# Minibinder variants against a nitroreductase family deazaflavin-dependent oxidoreductase

Target sequence: MNEYKDFNKQLIAEFRANGGKITSGQFAGAPLILLTTVGAKSGQPHTSPVAYIPDGDRILIVASKAGAPTHPDWYHNLVANPRVTVELGSERFEAQATVPQGEERDRLFNHIVSQMSGFGEYQKNTTRIIPVVVLERIK

Starting binder: DDEETEEEREEDLLQTQDIMTSFMNERMMKRQLRELLRKARRGRASRVEKRMIRALRRLLRMAARRRRQ

This is the structural model for those sequences.
């Protein structure tokens, strides 16, 4: 089996088997959710492990793609269909995704950088305004 | 039918960088890189671990550029 193609599958399996924790290997301790979005063109679900920061009852994620000039596919998907599925810890729930703009985006991005300073370097390496996405559980 | 495209390989590298950035500081990155390079010199690094070496080098180069500015 091609180890390269199986990377997400391995992280997802470990996440689900261990109550949302990555406990072994080089990613042990990474703060992850599983984000499932509906493909903007395919209509099919796509599940990605994504780093997150809690913000009260909200979840913050960053469409950084390591500072690449284009947005990640999951960002395009949630803009087209903002009702997403989140796995956090042992819970699985639907969430509404919103994308703050302007000063609110800047405030949230600066908060993320205060916790995860390397994300600030990503913004310096691109002219793209790296989006912050807010996920709120749907009741 | 099992072949990865260059675009898929690049996306996996970028995902690896984002995840590492979420919980590793520069000291942790240097330590992890040393461990992985030692393993690679013995011929024991997996394809995932070789990708991690590339990701860590990119992240540490970015950190070095920041110090110069």
């Amino acid at each position: 089996m091609n180890e390269y193609k199986d990377f997400n599958k391995q992280l997802i399996a470990e996440f689900r088997a261990n109550g949302g924790k990555i406990t072994s290997g080089q990613f042990a301790g990474a703060p992850l959710i599983l984000l499932t979005t509906v493909g903007a063109k395919s209509g099919q679900p796509h599940t990605s492990p994504v780093a997150y920061i809690p913000d009260g009852d909200r979840i913050l994620i960053v469409a950084s793609k390591a500072g690449a000039p284009t947005h990640p596919d999951w960002y395009h998907n949630l803009v087209a269909n903002p009702r997403v599925t989140v796995e956090l810890g042992s819970e699985r729930f639907e969430a509404q995704a919103t994308v703050p703009q302007g000063e609110e985006r800047d405030r949230l991005f600066n908060h993320i950088v205060s916790q995860m300073s390397g994300f600030g370097e990503y913004q310096k390496n691109t002219t793209r305004i790296i989006p912050v996405v807010v996920l709120e559980r749907i009741k | 039918d099992d072949e990865e495209t260059e675009e898929e390989r690049e996306e996996d590298l970028l995902q690896t960088q984002d995840i590492m950035t979420s919980f590793m500081n520069e000291r942790m990155m240097k330590r992890q890189l040393r461990e992985l390079l030692r393993k690679a010199r013995r011929g024991r690094a997996s394809r995932v671990e070789k990708r991690m070496i590339r990701a860590l080098r990119r992240l540490l180069r970015m950190a070095a550029r920041r110090r110069r500015q």

All structures and binding effects here are model predictions, and experiments might show otherwise.

## 1. Q15F + T21I + R66A

Binder Gln15 hydrogen-bonds to target Asn8, binder Thr21 to target Tyr122, and binder Arg66 forms a salt bridge with target Glu121. The variant is predicted to bind worse than the start. No reliable pose emerges, and the three effects cannot be separated.

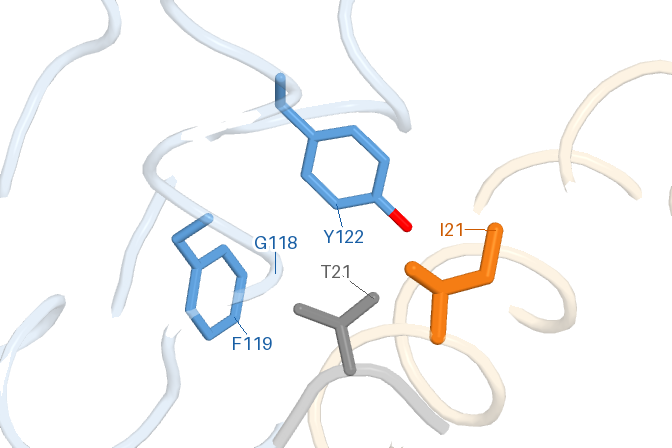
T21I near target Gly118, Phe119 and Tyr122, with the old side chain gray, the new one orange and target residues blue. Here and below, any dashes link polar atoms that lie close in one sampled model; the text goes by what most predictions agree on, which may be fewer bonds.

## 2. Q15F + R47K

Binder Gln15, on helix 1, bonds to target Asn8, while binder Arg47 makes a backbone hydrogen bond with target Glu3. Predicted binding is better, and this becomes the best design so far. The phenylalanine lies against target Tyr4, Phe7, Leu11 and Pro49, and the lysine touches Glu3 without the bond. That largely nonpolar patch probably suits a ring better than an amide, although neither substitution is tested alone.

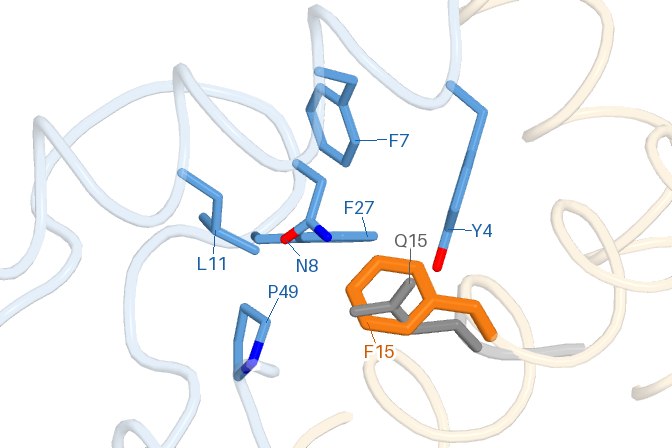
Q15F among target Tyr4, Phe7, Asn8, Leu11 and Pro49.

## 3. F15V + F23H

Binder Phe15 occupies that patch, and binder Phe23 rests on target loop residues Phe27, Gly29 and Ala30. The pair is predicted to bind far worse than the best design so far. The binder cannot be placed confidently, perhaps because two hydrophobic anchors weaken together.

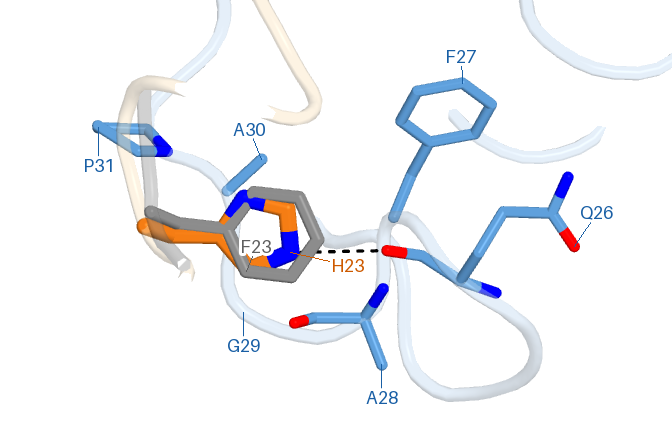
F23H beside target residues Gln26 to Pro31.

## 4. F15I + M62H

Binder Phe15 changes along with Met62, which touches target Glu121, Tyr122 and Asn125. Modelled binding is far worse. Without a dependable pose, the loss could lie with either substitution.

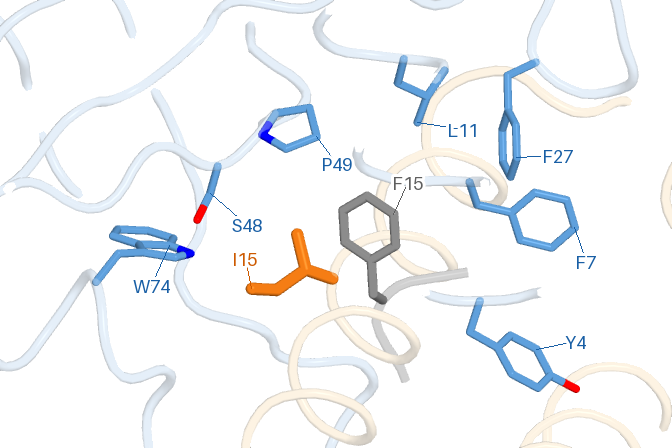
F15I among target Tyr4, Phe7, Leu11 and Pro49.

## 5. F23H

Only binder Phe23, on the target's Phe27 loop, is replaced. This variant is predicted to bind worse. Histidine keeps the same neighbours and adds a hydrogen bond to the target's Gln26 backbone, which apparently does not compensate for a smaller, more polar ring.

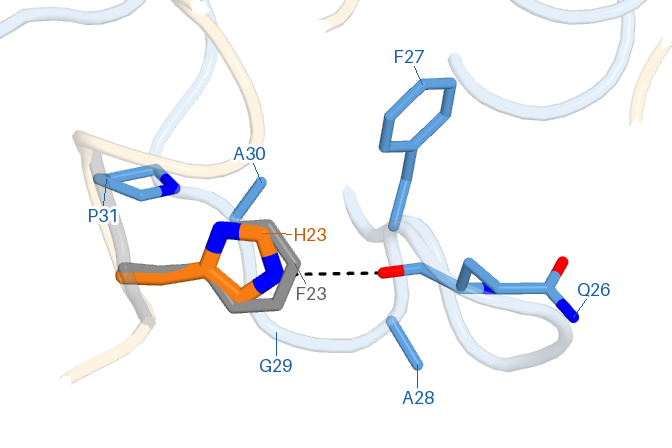
F23H with target Gln26, Phe27, Gly29 and Ala30.

## 6. T21R

Binder Thr21 sits against target Gly118, Phe119 and Tyr122, hydrogen-bonding to the last. With arginine, the design is predicted to bind far worse. Its placement is uncertain, but a long, charged side chain probably cannot fit against this target helix.

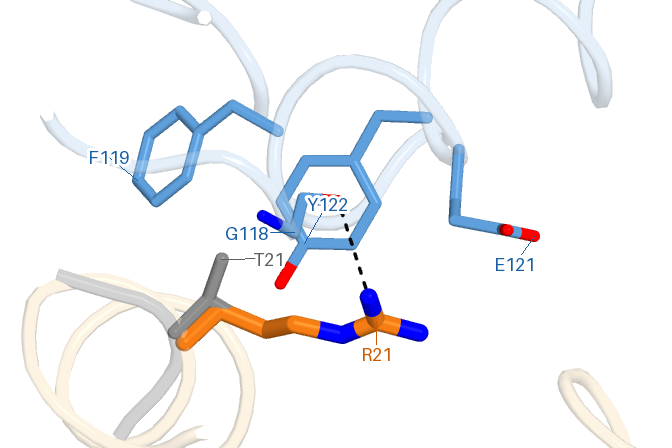
T21R beside target Gly118, Phe119, Glu121 and Tyr122.

## 7. Q17M

Binder Gln17 touches target Ala66 and makes a backbone hydrogen bond with target Tyr122. The variant is predicted to bind better, and Q17M is carried forward. Unchanged contacts leave the gain unexplained, though a nonpolar side chain may suit the alanine's methyl group.

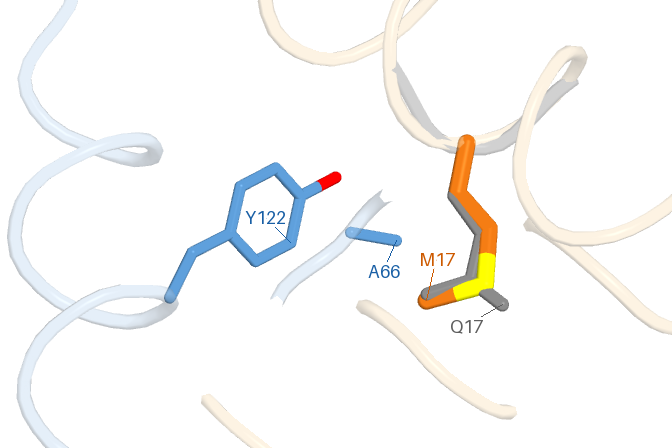
Q17M with target Ala66 and Tyr122.

## 8. D12S + F23L + K47R

Binder Phe23 covers the target's Phe27 loop, while binder Asp12 and Lys47 now lack lasting contacts. Together, the substitutions give far worse predicted binding. Serine bonds to target Asn8, leucine stays on the loop and arginine finds no steady partner. The binder shifts and its Phe15 leaves target Phe7 and Leu11, which may contribute.

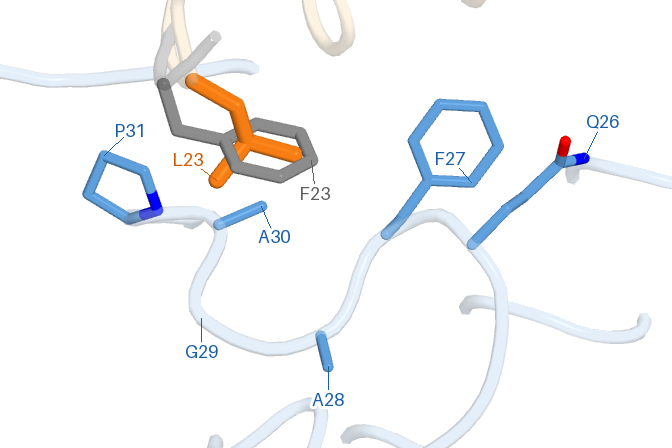
F23L against target Phe27, Gly29 and Ala30.

## 9. E4M

Binder Glu4, in the N-terminal loop, has no consistent target partner. The methionine variant is predicted to bind far worse. It reaches target Asn2, Tyr4 and Lys5, but the binder moves, separating its Met20, Ser22 and Val48 from target Phe27, Pro31 and Phe7, respectively. The peripheral gain seems to cost packing elsewhere.

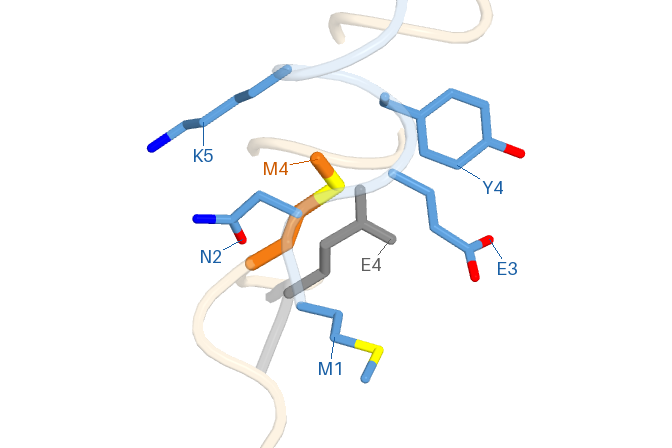
E4M near target Asn2, Tyr4 and Lys5.

## 10. E11Y + F15V + F23Y

Binder Glu11 forms a salt bridge with target Lys65, while binder Phe15 and Phe23 cover the nonpolar patch and the loop. The prediction is for worse binding. Binder Tyr11 touches that lysine without pairing charges, Val15 only grazes the target, and binder Tyr23 bonds to the target's Gln26 backbone. The lost salt bridge and packing plausibly outweigh the new bond.

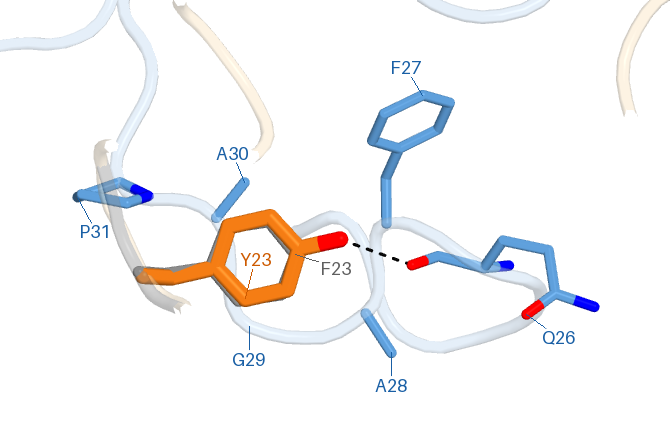
F23Y with target Gln26, Phe27, Gly29 and Ala30.

## 11. D18I + F23W

Binder Asp18 hydrogen-bonds to target Ser64 and the backbone of Lys65 and Ala66, and binder Phe23 lies on target Phe27. This combination is predicted to bind far worse and yields no trustworthy pose. Isoleucine cannot replace the carboxylate's bonds, and tryptophan may be too bulky, so either could be responsible.

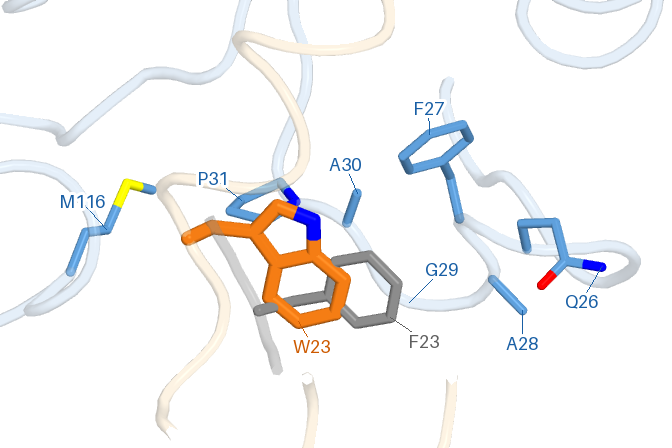
F23W near target Phe27, Pro31 and Met116.

## 12. T21D

Binder Thr21 combines packing on the target helix with a hydrogen bond to target Tyr122. Aspartate makes predicted binding far worse, leaving the pose unresolved. Since arginine also fares badly, this site probably resists burying either charge.

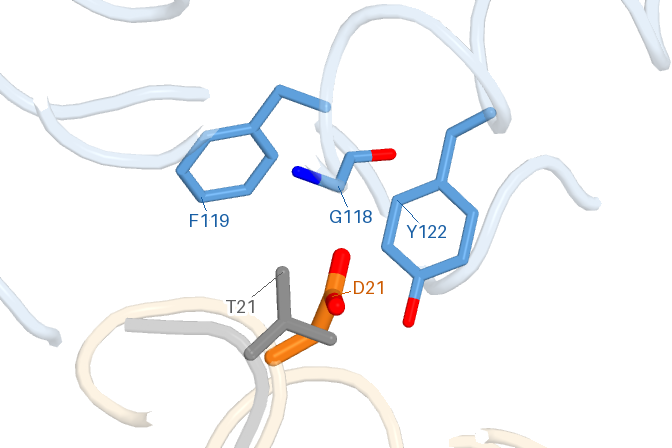
T21D beside target Gly118, Phe119 and Tyr122.

## 13. R51I

Binder Arg51, on helix 3, makes no persistent target contact. The variant is predicted to bind far better and becomes the best design so far. Isoleucine meets target Tyr4, as do binder Phe15 and Thr16, while binder Met17 settles against target Tyr122. Although Phe15 leaves target Phe7 and Leu11, removing a long, charged side chain may let the binder seat better overall.

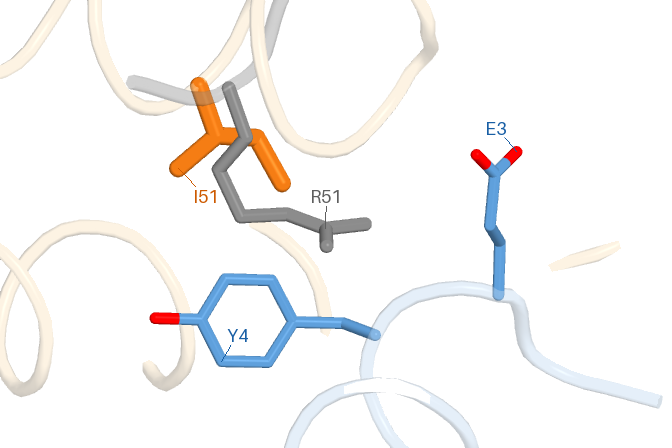
R51I near target Glu3 and Tyr4.

## 14. E8L + S22L

Binder Glu8 brushes target Asn2 and Lys5, and binder Ser22 fits against target Pro31 and Met116. Binding is predicted to be far worse. Binder Leu8 has no stable partner, while Leu22 reaches target Ala51, Ile53, Met116 and Phe119. Other contacts with target Tyr4 and Phe27 disappear, suggesting that the added bulk disturbs the fit.

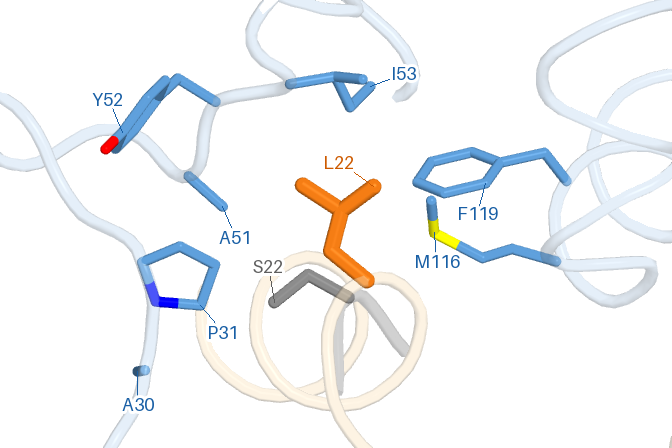
S22L among target Pro31, Ala51, Ile53, Met116 and Phe119.

## 15. K47R

Binder Lys47 now touches target Glu3. Restoring arginine leaves predicted binding about the same, so lysine stays. The backbone hydrogen bond with Glu3 returns to little effect, suggesting that Q15F drives the gain in variant 2.

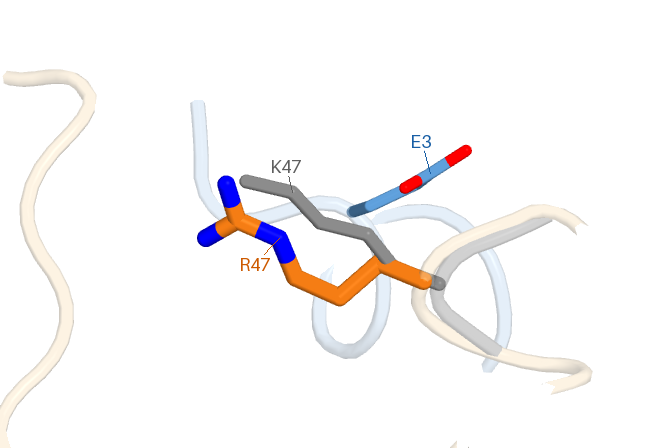
K47R beside target Glu3.

## 16. Q32S

Binder Gln32, on helix 2, only skims target Gln26. The variant is predicted to bind about as well and is not kept. Serine hydrogen-bonds to Gln26, perhaps merely replacing a bond to water.

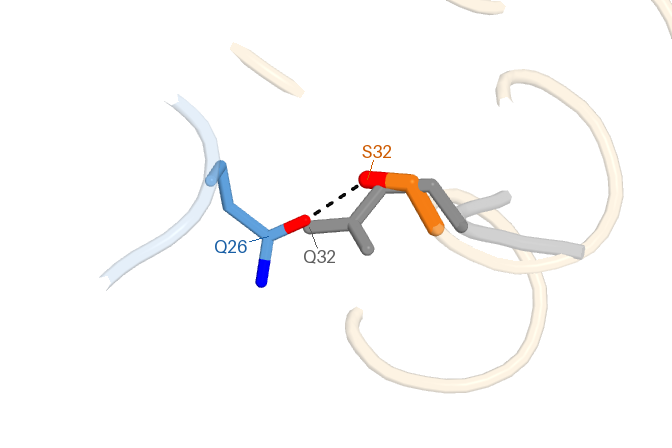
Q32S beside target Gln26.

## 17. D12M + Q32S + R66A

Binder Asp12 touches target Tyr4, binder Gln32 grazes target Gln26, and binder Arg66 pairs with target Glu121. This variant is predicted to bind better, and all three substitutions are retained. Methionine spans target Tyr4 and Phe7, serine bonds to Gln26, and alanine touches Glu121 without the salt bridge. Since Q32S alone changes little, nonpolar packing on the two rings is a plausible cause, though D12M is not isolated.

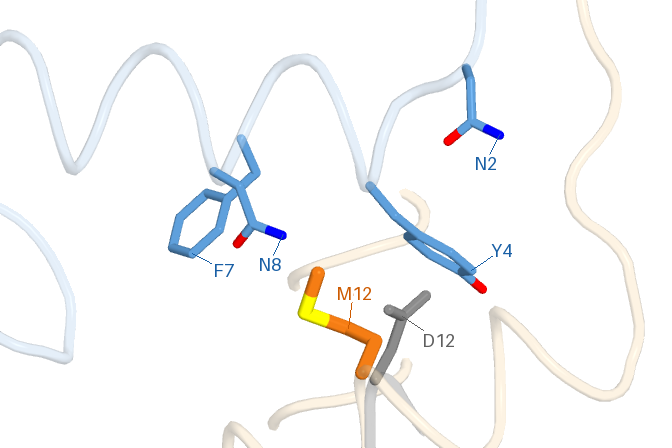
D12M with target Asn2, Tyr4, Phe7 and Asn8.

## 18. I51S

Binder Ile51 rests against target Tyr4. Predicted binding hardly changes, and isoleucine remains. Serine scarcely reaches the ring, so the gain in variant 13 may owe more to removing arginine than to isoleucine's packing.

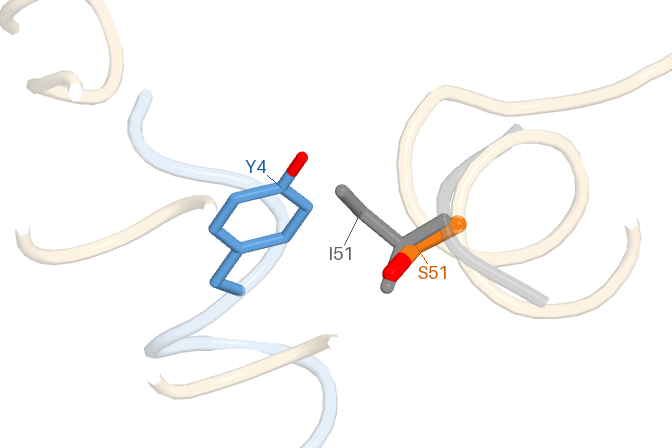
I51S beside target Tyr4.

## 19. L14T

Binder Leu14 lies against target Lys65 and Ala66. The threonine variant is predicted to bind similarly and is not adopted. Both contacts persist, suggesting that leucine's full bulk is unnecessary.

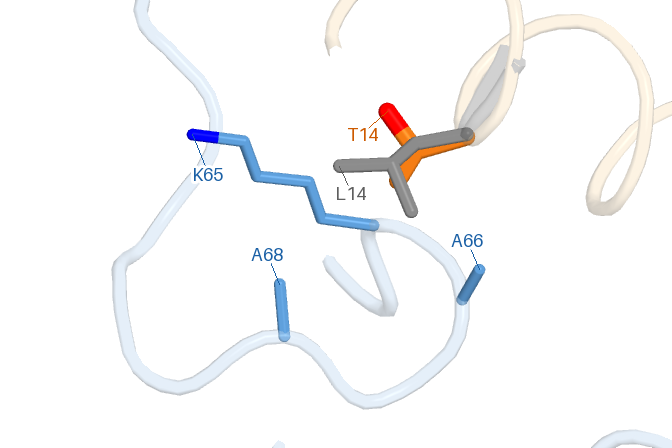
L14T near target Lys65, Ala66 and Ala68.

## The best design

Variant 17 is the best overall, carrying D12M + Q15F + Q17M + Q32S + R47K + R51I + R66A. It is predicted to bind far better than the start, with a confidently modelled interface.

Final binder: DDEETEEEREEMLLFTMDIMTSFMNERMMKRSLRELLRKARRGRASKVEKIMIRALRRLLRMAARARRQ

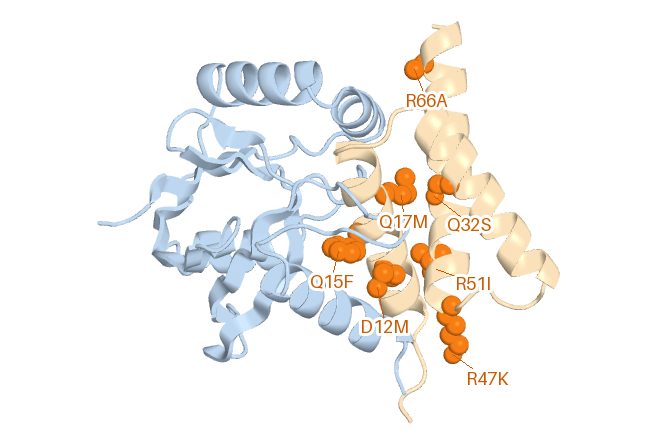
The final complex, with the target pale blue, the binder pale orange and side chains that differ from the start as orange spheres.

## What this target wants from a binder

The predictions favor an interface carried by binder helix 1 and the following loop. They prefer phenylalanine at binder position 15, against target Leu11, Phe27 and Pro49, and at position 23, on the target's Phe27 loop. Methionine suits binder position 17 and probably 12. Small, neutral threonine suits position 21. On the weaker evidence of combined substitutions, binder Ser22 is best kept small, and binder Asp18 kept for its hydrogen bonds to the target's Ser64 loop.

The predictions disfavor charge at binder position 21, histidine at 23, methionine at 4 and arginine at 51, where isoleucine or serine serves. Binder positions 14, 32 and 47 tolerate the alternatives tried. An extra hydrogen bond alone brings no predicted gain, and new packing is best avoided when it shifts the binder off target Phe27.